# Substitutions in an antibody Fv modelled against an actinomycete response regulator

The target is a response regulator transcription factor from Actinomycetes, possibly a single domain of it.

Target sequence: MSSREELTDRELSILRALQGPATQREIGAALFLSINTVKAYNKSLYRKLGVASRHDAVTAARELGLI

Starting Fv, with VH and VL each numbered sequentially: VH: QVQLVQSGAEVKKPGSSVKVSCKASGYGSNTYNINWVRQAPGQGLEWMGWISPEEGNTYYNPKFKGRVTITADKSTSTAYMELSSLRSEDTAVYYCARQGKNYAMAYWGQGTTVTVSS VL: DIVMTQSPDSLAVSLGERATINCRSSQSLDYGNLPPRLEWYQQKPGQPPKLLIYKVSNRASGVPDRFSGSGSGTDFTLTISSLQAEDVAVYYCFHATRGPRTFGGGTKVEIK

This is the structural model for those sequences.
Amino acid sequence: MSSREELTDRELSILRALQGPATQREIGAALFLSINTVKAYNKSLYRKLGVASRHDAVTAARELGLI
Amino acid sequence: QVQLVQSGAEVKKPGSSVKVSCKASGYGSNTYNINWVRQAPGQGLEWMGWISPEEGNTYYNPKFKGRVTITADKSTSTAYMELSSLRSEDTAVYYCARQGKNYAMAYWGQGTTVTVSS
Amino acid sequence: DIVMTQSPDSLAVSLGERATINCRSSQSLDYGNLPPRLEWYQQKPGQPPKLLIYKVSNRASGVPDRFSGSGSGTDFTLTISSLQAEDVAVYYCFHATRGPRTFGGGTKVEIK
């Protein structure tokens, strides 16, 4: 039907963490992920939301009622 | 099993306020957004706003111009919708509806009839 | 605000026949690369609404496979392939994309 993809549970966990002041490294530490893994999740969720920044990702997630 | 139970029917005078409660039980009761939707007699559905109980975020339909306030008490898993400065056209059934994992309104309360009459 | 316009306002269909309900949004419901958040709700007299379809074409849990959704952009359709007596209801489309969420005006489905 569509080439569109839903956010995964891990991407949502990252997105919730992006609401606060934590750096990518701090998010990784809290979620038991390497910084490179966090960056990969950020790239994926940004692509799915059609955004290019942390601020815009959080804004989109709130607008969609995901958080 | 997810269940939403709303407070009972209310009869109110114009200019007063009403506060409707919605107690959620089952998995995700504080995780997923609670929406409020109303339906005037013989009319369609109207979305009023939502709250994210876990995050504290709210979003309101500007049509109500600040007359609606949605809150949540996580300790009781209860959401509230307060509508102030009531008018006769606010007479409606008020529903709470919780989002599911698909982020659509999968679970609905039984509805609360609010009647505004002079 | 995104306006959701349903057609027809009412529809009478014989048992076992196809019912088709259209919904048009005033703006595209595309949002990034996510599935569009276009939903269909069924409401029977005296009952709360019930989720039927989410993300255009996904049936909610327990919804019979005679219900299907389709569409993209601004044009969406709910189809009941073989109308049953228990399908007599009002059907609403709904968007959860940008700005205030809005429902369509509803389509009343009756048996001929």

Every structure and outcome here is a computed prediction, and none comes from a binding experiment.

## 1. How do VL p.Leu34Tyr and p.Pro35Val fare together?

Prediction: The candidate ranks far worse than the starting design. In CDR-L1, Leu34 rests against target Leu7 and Lys48 while its backbone hydrogen-bonds to Arg4 and Lys48. Pro35 lies against target Arg4 and Glu5. The altered Fv cannot be placed reliably, perhaps because a bulkier side chain and the loss of proline's rigidity distort the loop.

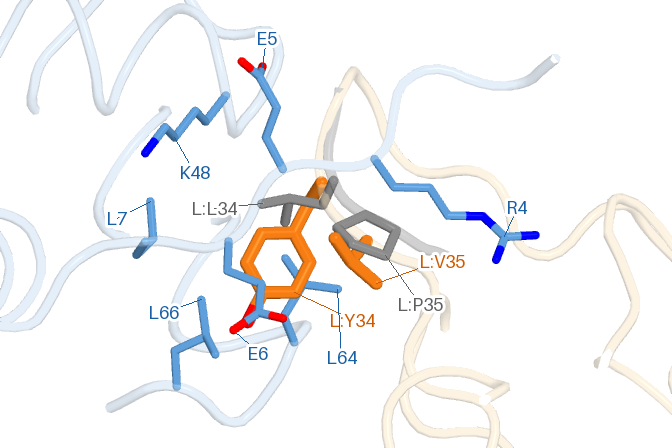
VL p.Leu34Tyr and p.Pro35Val near target Arg4, Glu5, Leu7 and Lys48, with old side chains gray, new ones orange and target residues blue. In every panel, a dashed line is a polar contact in that particular model; the text follows the consensus of the predictions, so the two can differ.

## 2. What does VL p.Leu34Tyr do alone?

Prediction: It ranks worse than the starting design, though by less than the pair. The binding position is again uncertain. Tyrosine may fit poorly where leucine meets target Leu7 and Lys48, and the milder decline suggests that valine adds a cost of its own in the pair.

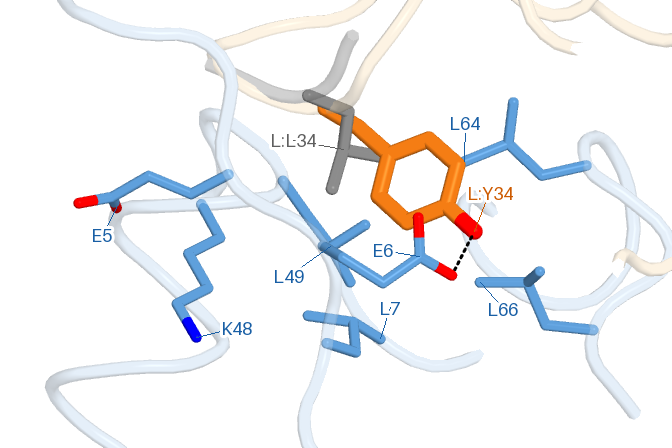
VL p.Leu34Tyr near target Glu6, Leu7 and Lys48.

## 3. What happens with VH p.Asn33Asp?

Prediction: A much weaker binder is expected. Asn33, in CDR-H1, hydrogen-bonds to the backbone of target Gly65, whereas the aspartate version has no dependable pose. Aspartate has nearly the same shape but is charged and normally cannot donate a hydrogen bond, which suggests this site needs a donor for a backbone carbonyl.

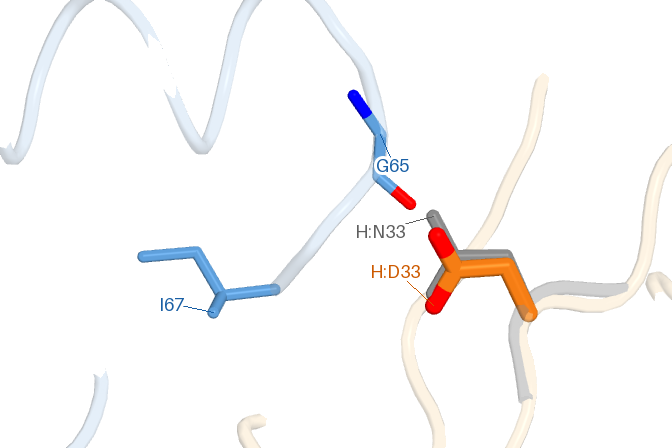
VH p.Asn33Asp, overlaid on the earlier design's pose, near target Gly65 and Ile67.

## 4. How does VL p.Thr97Val compare?

Prediction: This candidate comes out behind. Thr97, in CDR-L3, only grazes target Glu63 and Leu64, yet swapping its hydroxyl for a methyl leaves the docking uncertain. Such light contact does not explain the result, although the hydroxyl might help organize the loop.

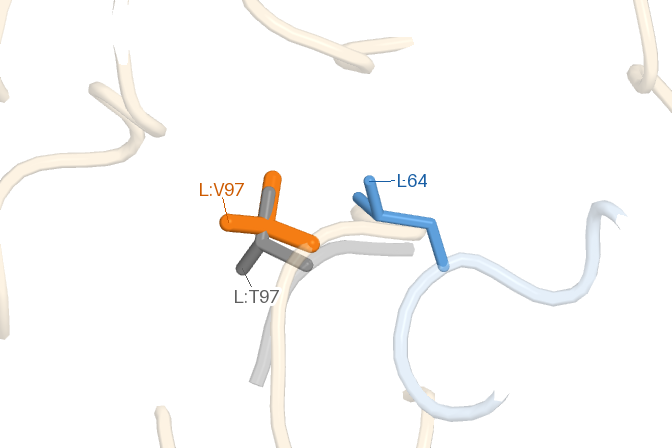
VL p.Thr97Val beside target Leu64.

## 5. What about VL p.Thr97Leu?

Prediction: It is a poorer predicted binder than the starting design. Leucine could in principle reach further toward target Leu64, but no trustworthy complex emerges. Both hydrophobic replacements fall behind, consistent with a role for threonine's polarity. The starting design remains the current lead.

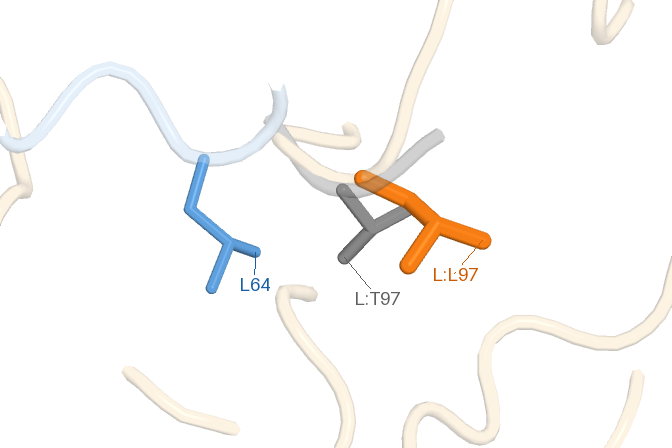
VL p.Thr97Leu beside target Leu64.

## 6. Where do VL p.Pro35Asp and p.Arg101Leu land?

Prediction: The pair lands far behind the current lead, and its pose is unresolved. Aspartate puts a negative charge where Pro35 meets target Arg4 and the acidic Glu5. In CDR-L3, leucine cannot reproduce Arg101's hydrogen bonds to the backbone of target Glu63 and Leu64. Either change could be responsible.

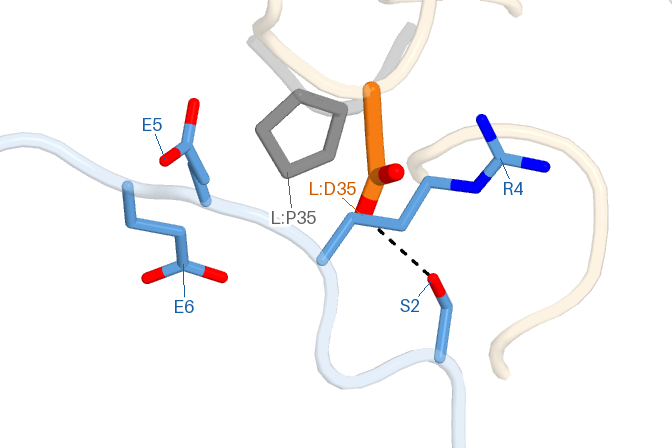
VL p.Pro35Asp near target Arg4, Glu5 and Glu6.

## 7. What is the effect of VH p.Ser52Ile?

Prediction: The candidate is expected to be a much stronger binder and becomes the current lead. Ser52, in CDR-H2, hardly reaches target Ile67, while isoleucine settles against it. VH Asn57 also gains contact with Ile67, and VL Leu34 with target Glu6.

Meanwhile, VH Glu55 and Asn57 lose their hydrogen bonds to target Gln19, and Glu55 leaves Ile67. Covering a hydrophobic side chain appears to be worth more here than those polar contacts.

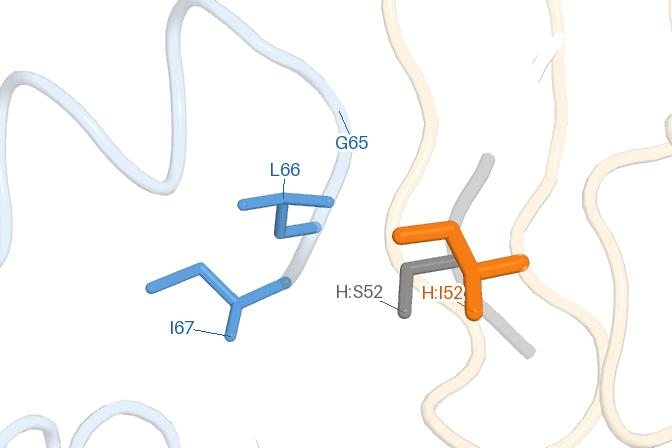
VH p.Ser52Ile beside target Gly65, Leu66 and Ile67.

## 8. How do VH p.Asn33Thr and p.Tyr103Phe perform?

Prediction: Together they rank worse than the current lead. Thr33, still a potential donor, keeps the hydrogen bond to target Gly65. In CDR-H3, Phe103 retains tyrosine's contacts with target Glu6 and Leu66 and adds Leu12. VL Arg37 loses its hold on target Leu64, whose backbone gains a hydrogen bond from VL Arg101. These modest shifts do not clearly account for the decline.

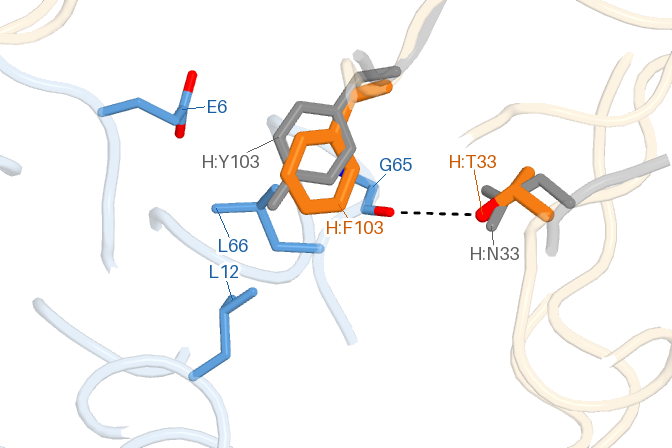
VH p.Asn33Thr and p.Tyr103Phe near target Glu6, Leu12, Gly65 and Leu66.

## 9. What follows from VL p.Pro35Gly?

Prediction: The design ranks far worse. Proline sits against target Glu5, while glycine makes no lasting contact. VL Asp30 loses its salt bridge to target Arg4, VH Asn57 leaves target Ile67, and VH Tyr103 trades target Glu6 for Leu12. Proline probably supplies both a contact surface and the stiffness that positions CDR-L1.

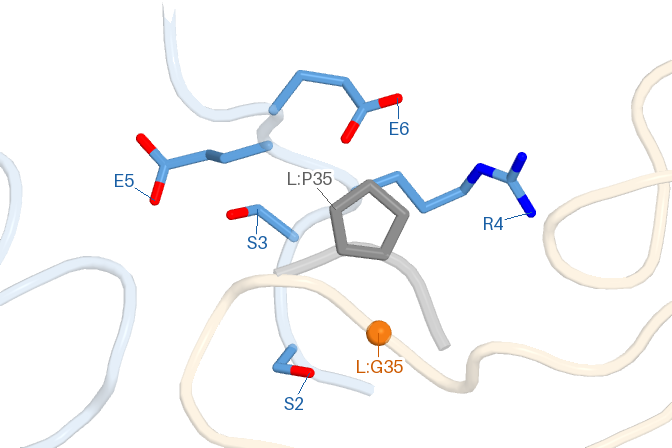
VL p.Pro35Gly near target Arg4, Glu5 and Glu6.

## 10. How does VH p.Tyr103Leu combine with VL p.Arg37Tyr?

Prediction: The combination is a far poorer predicted binder, without a credible pose. Tyr103 lies against target Glu6 and Leu66. Arg37, in CDR-L1, forms a salt bridge with Glu6 and both touches target Leu64 and hydrogen-bonds to its backbone. Removing the ring and the positive charge together plausibly weakens the grip around Glu6, though their shares are unknown.

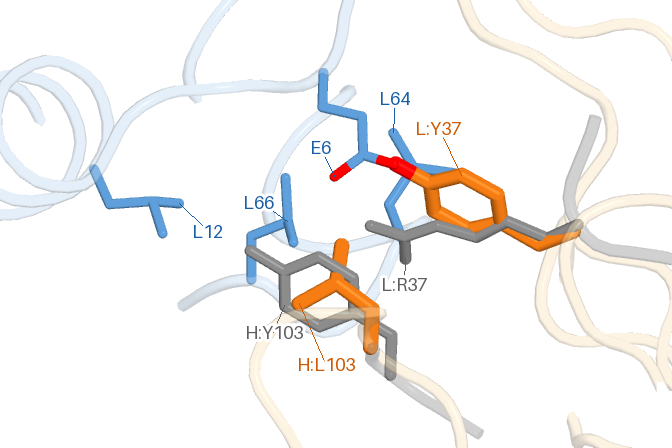
VL p.Arg37Tyr and VH p.Tyr103Leu near target Glu6, Leu64 and Leu66.

## 11. What do VL p.Tyr31Val and p.Leu34Pro do?

Prediction: They come out far behind, and the Fv's placement is doubtful. Tyr31, in CDR-L1, covers target Ala60, Glu63 and Leu64 and hydrogen-bonds to Glu63, whereas valine is short and lacks a hydroxyl. Leu34 touches target Glu6, Leu7 and Lys48 and pairs with the Lys48 backbone. Proline, having no backbone NH, may disrupt that pairing.

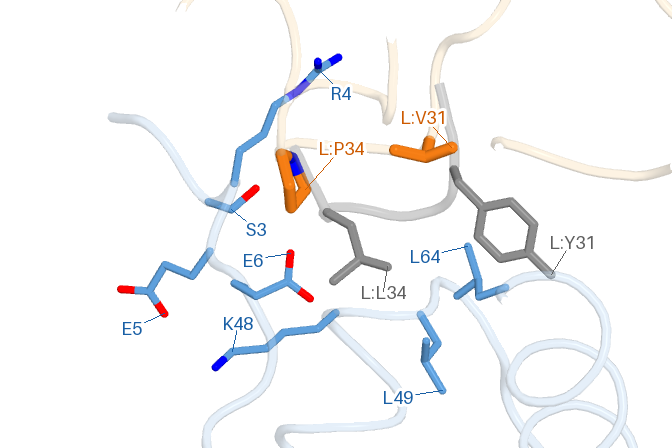
VL p.Tyr31Val and p.Leu34Pro, overlaid on the earlier design's pose, near target Glu6, Lys48 and Leu64.

## 12. How do VH p.Ile52Val and VL p.Asn33Thr compare?

Prediction: This candidate ranks much worse than the current lead. Val52 still touches target Ile67. In CDR-L1, Thr33 keeps asparagine's backbone pairing with target Glu5 and Lys48, but its other hydrogen bond moves from the backbone of target Arg47 to that of Glu5.

VL Leu34 loses its pairing with Lys48, VH Asn57 leaves Ile67, and target Glu6 exchanges VH Tyr103 for VL Pro35. The shorter reach of either new side chain could be loosening the fit.

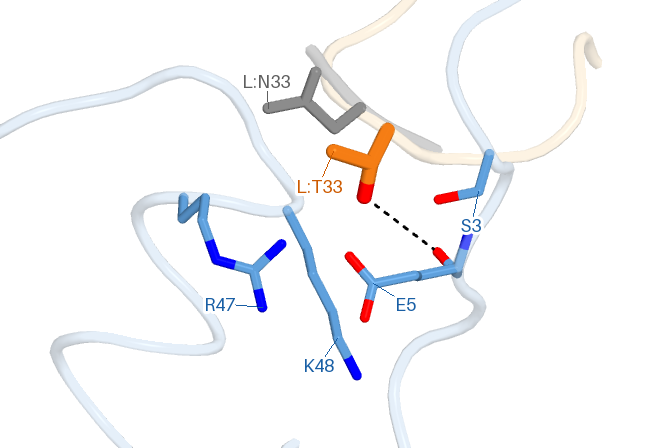
VL p.Asn33Thr near target Glu5, Arg47 and Lys48.

## 13. What comes of VL p.Tyr31Phe with p.Lys55Tyr?

Prediction: Much weaker binding is expected, and no reliable arrangement appears. Phenylalanine preserves Tyr31's ring but lacks the hydroxyl for bonding to target Glu63. In CDR-L2, tyrosine cannot replace Lys55's salt bridge to target Glu6. Each substitution removes a partner for an acidic residue, so either might explain the drop.

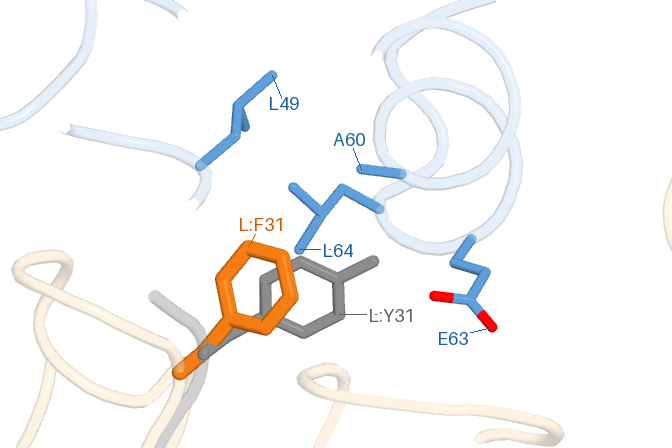
VL p.Tyr31Phe, overlaid on the earlier design's pose, near target Ala60, Glu63 and Leu64.

## 14. Where does VL p.Tyr31Ile with p.Pro36Glu rank?

Prediction: It ranks far worse, with an uncertain pose. Isoleucine offers neither the ring nor the hydroxyl that Tyr31 presents to target Ala60, Glu63 and Leu64. Pro36, in CDR-L1, rests against target Arg4. Glutamate could attract that arginine, but may also relax the loop. Every Tyr31 replacement so far has a companion substitution, so its own cost is unsettled.

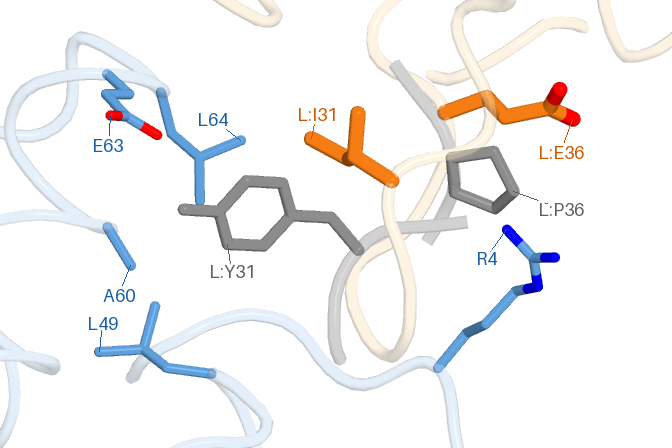
VL p.Tyr31Ile and p.Pro36Glu near target Arg4, Ala60, Glu63 and Leu64.

## 15. How do VL p.Asp30Leu and p.Ala96Phe fare?

Prediction: The pair comes out ahead and becomes the current lead. In CDR-L1, Asp30's salt bridge to target Arg4 gives way to leucine lying against that residue, plausibly along its hydrocarbon stem. Phe96, in CDR-L3, only brushes target Leu64, as alanine does.

VH Ile52 now reaches target Leu66, and VH Glu55 regains target Gln19 and Ile67. VL Asn33 loses its backbone bond to target Glu5, VL Leu34 leaves Glu6, and VL Arg37 no longer rests on Leu64. The salt bridge looks dispensable in this setting, but neither substitution can be credited alone.

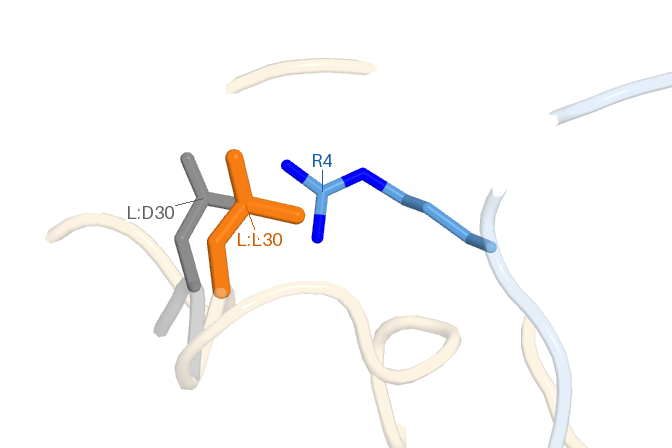
VL p.Asp30Leu beside target Arg4.

## 16. What happens with VH p.Asn33Phe and VL p.Leu30His?

Prediction: The result is a much poorer predicted binder that cannot be docked with confidence. Phenylalanine cannot make Asn33's hydrogen bond to target Gly65 and may crowd the site, in keeping with the donor preference suggested by aspartate. Histidine also replaces Leu30's nonpolar contact with target Arg4 and may share the blame.

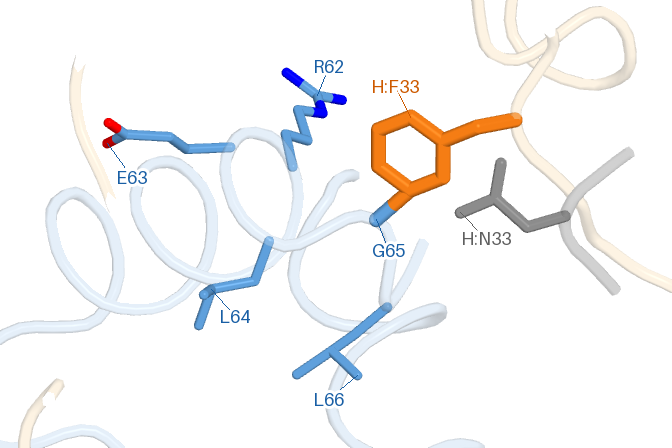
VH p.Asn33Phe near target Leu64, Gly65 and Leu66.

## 17. What do VH p.Thr31His and p.Asn57His bring?

Prediction: This candidate ranks better and becomes the current lead. In CDR-H1, His31 keeps threonine's contact with target Arg16 and adds a hydrogen bond to it. In CDR-H2, His57 preserves asparagine's contact and backbone hydrogen bond with target Ile67, and leans against target Arg62 instead of bonding to its backbone. VL Arg98 also gains contact with target Glu63. Histidine's flat, hydrogen-bonding ring may suit both arginine sites, though the two contributions cannot be separated.

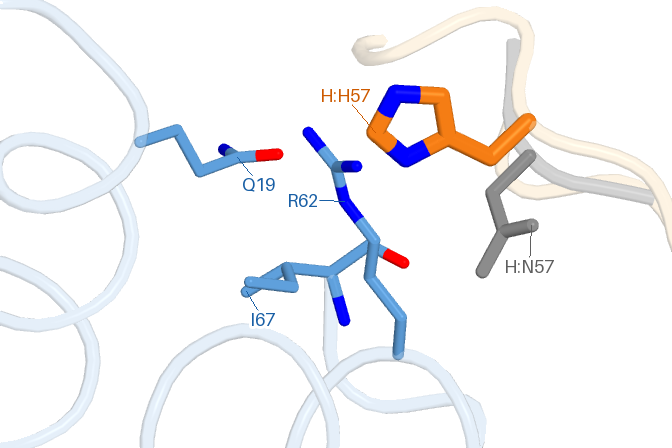
VH p.Asn57His near target Gln19, Arg62 and Ile67.

## What the predictions favor against this target

The best design overall is candidate 17, which carries VH p.Thr31His, p.Ser52Ile and p.Asn57His with VL p.Asp30Leu and p.Ala96Phe. It ranks far better than the starting design, and its interface is modelled with confidence.

Final sequence: VH: QVQLVQSGAEVKKPGSSVKVSCKASGYGSNHYNINWVRQAPGQGLEWMGWIIPEEGHTYYNPKFKGRVTITADKSTSTAYMELSSLRSEDTAVYYCARQGKNYAMAYWGQGTTVTVSS VL: DIVMTQSPDSLAVSLGERATINCRSSQSLLYGNLPPRLEWYQQKPGQPPKLLIYKVSNRASGVPDRFSGSGSGTDFTLTISSLQAEDVAVYYCFHFTRGPRTFGGGTKVEIK

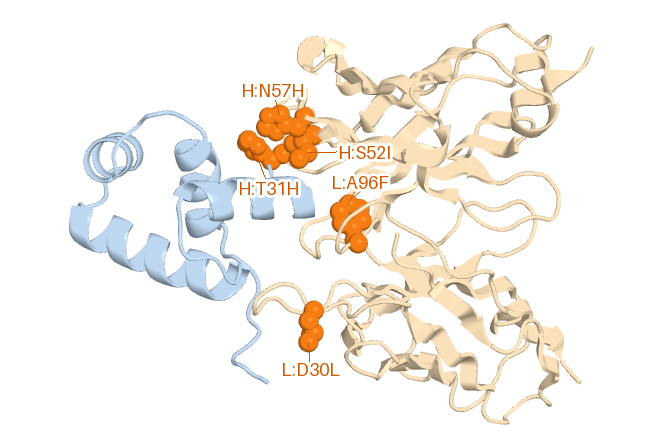
The whole final complex, with the target pale blue, the binder pale orange and side chains that differ from the start shown as orange spheres.

Around target Gly65, Leu66 and Ile67, the predictions favor hydrophobic cover from VH Ile52, the only improvement traced to a single substitution, alongside VH Trp50 and Tyr103. They also favor a small hydrogen-bond donor at VH 33 for the Gly65 backbone. Histidines at VH 31 and 57, supported as a pair, meet target Arg16 and Arg62.

On the VL side, the favored CDR-L1 keeps Asn33 and Leu34 against the backbone of target Arg47 and Lys48, with Pro35 and Pro36 probably holding its shape. Target Arg4 accepts leucine at VL 30, introduced together with Phe96. Target Glu6 is matched by the positive charges of VL Arg37 and Lys55, and target Glu63 by hydrogen bonds from VL Tyr31 and Arg101, although these residues are only ever replaced in combinations.

The clearest choices to avoid, each predicted to weaken binding on its own, are aspartate at VH 33, tyrosine at VL 34, glycine at VL 35, and valine or leucine at VL 97.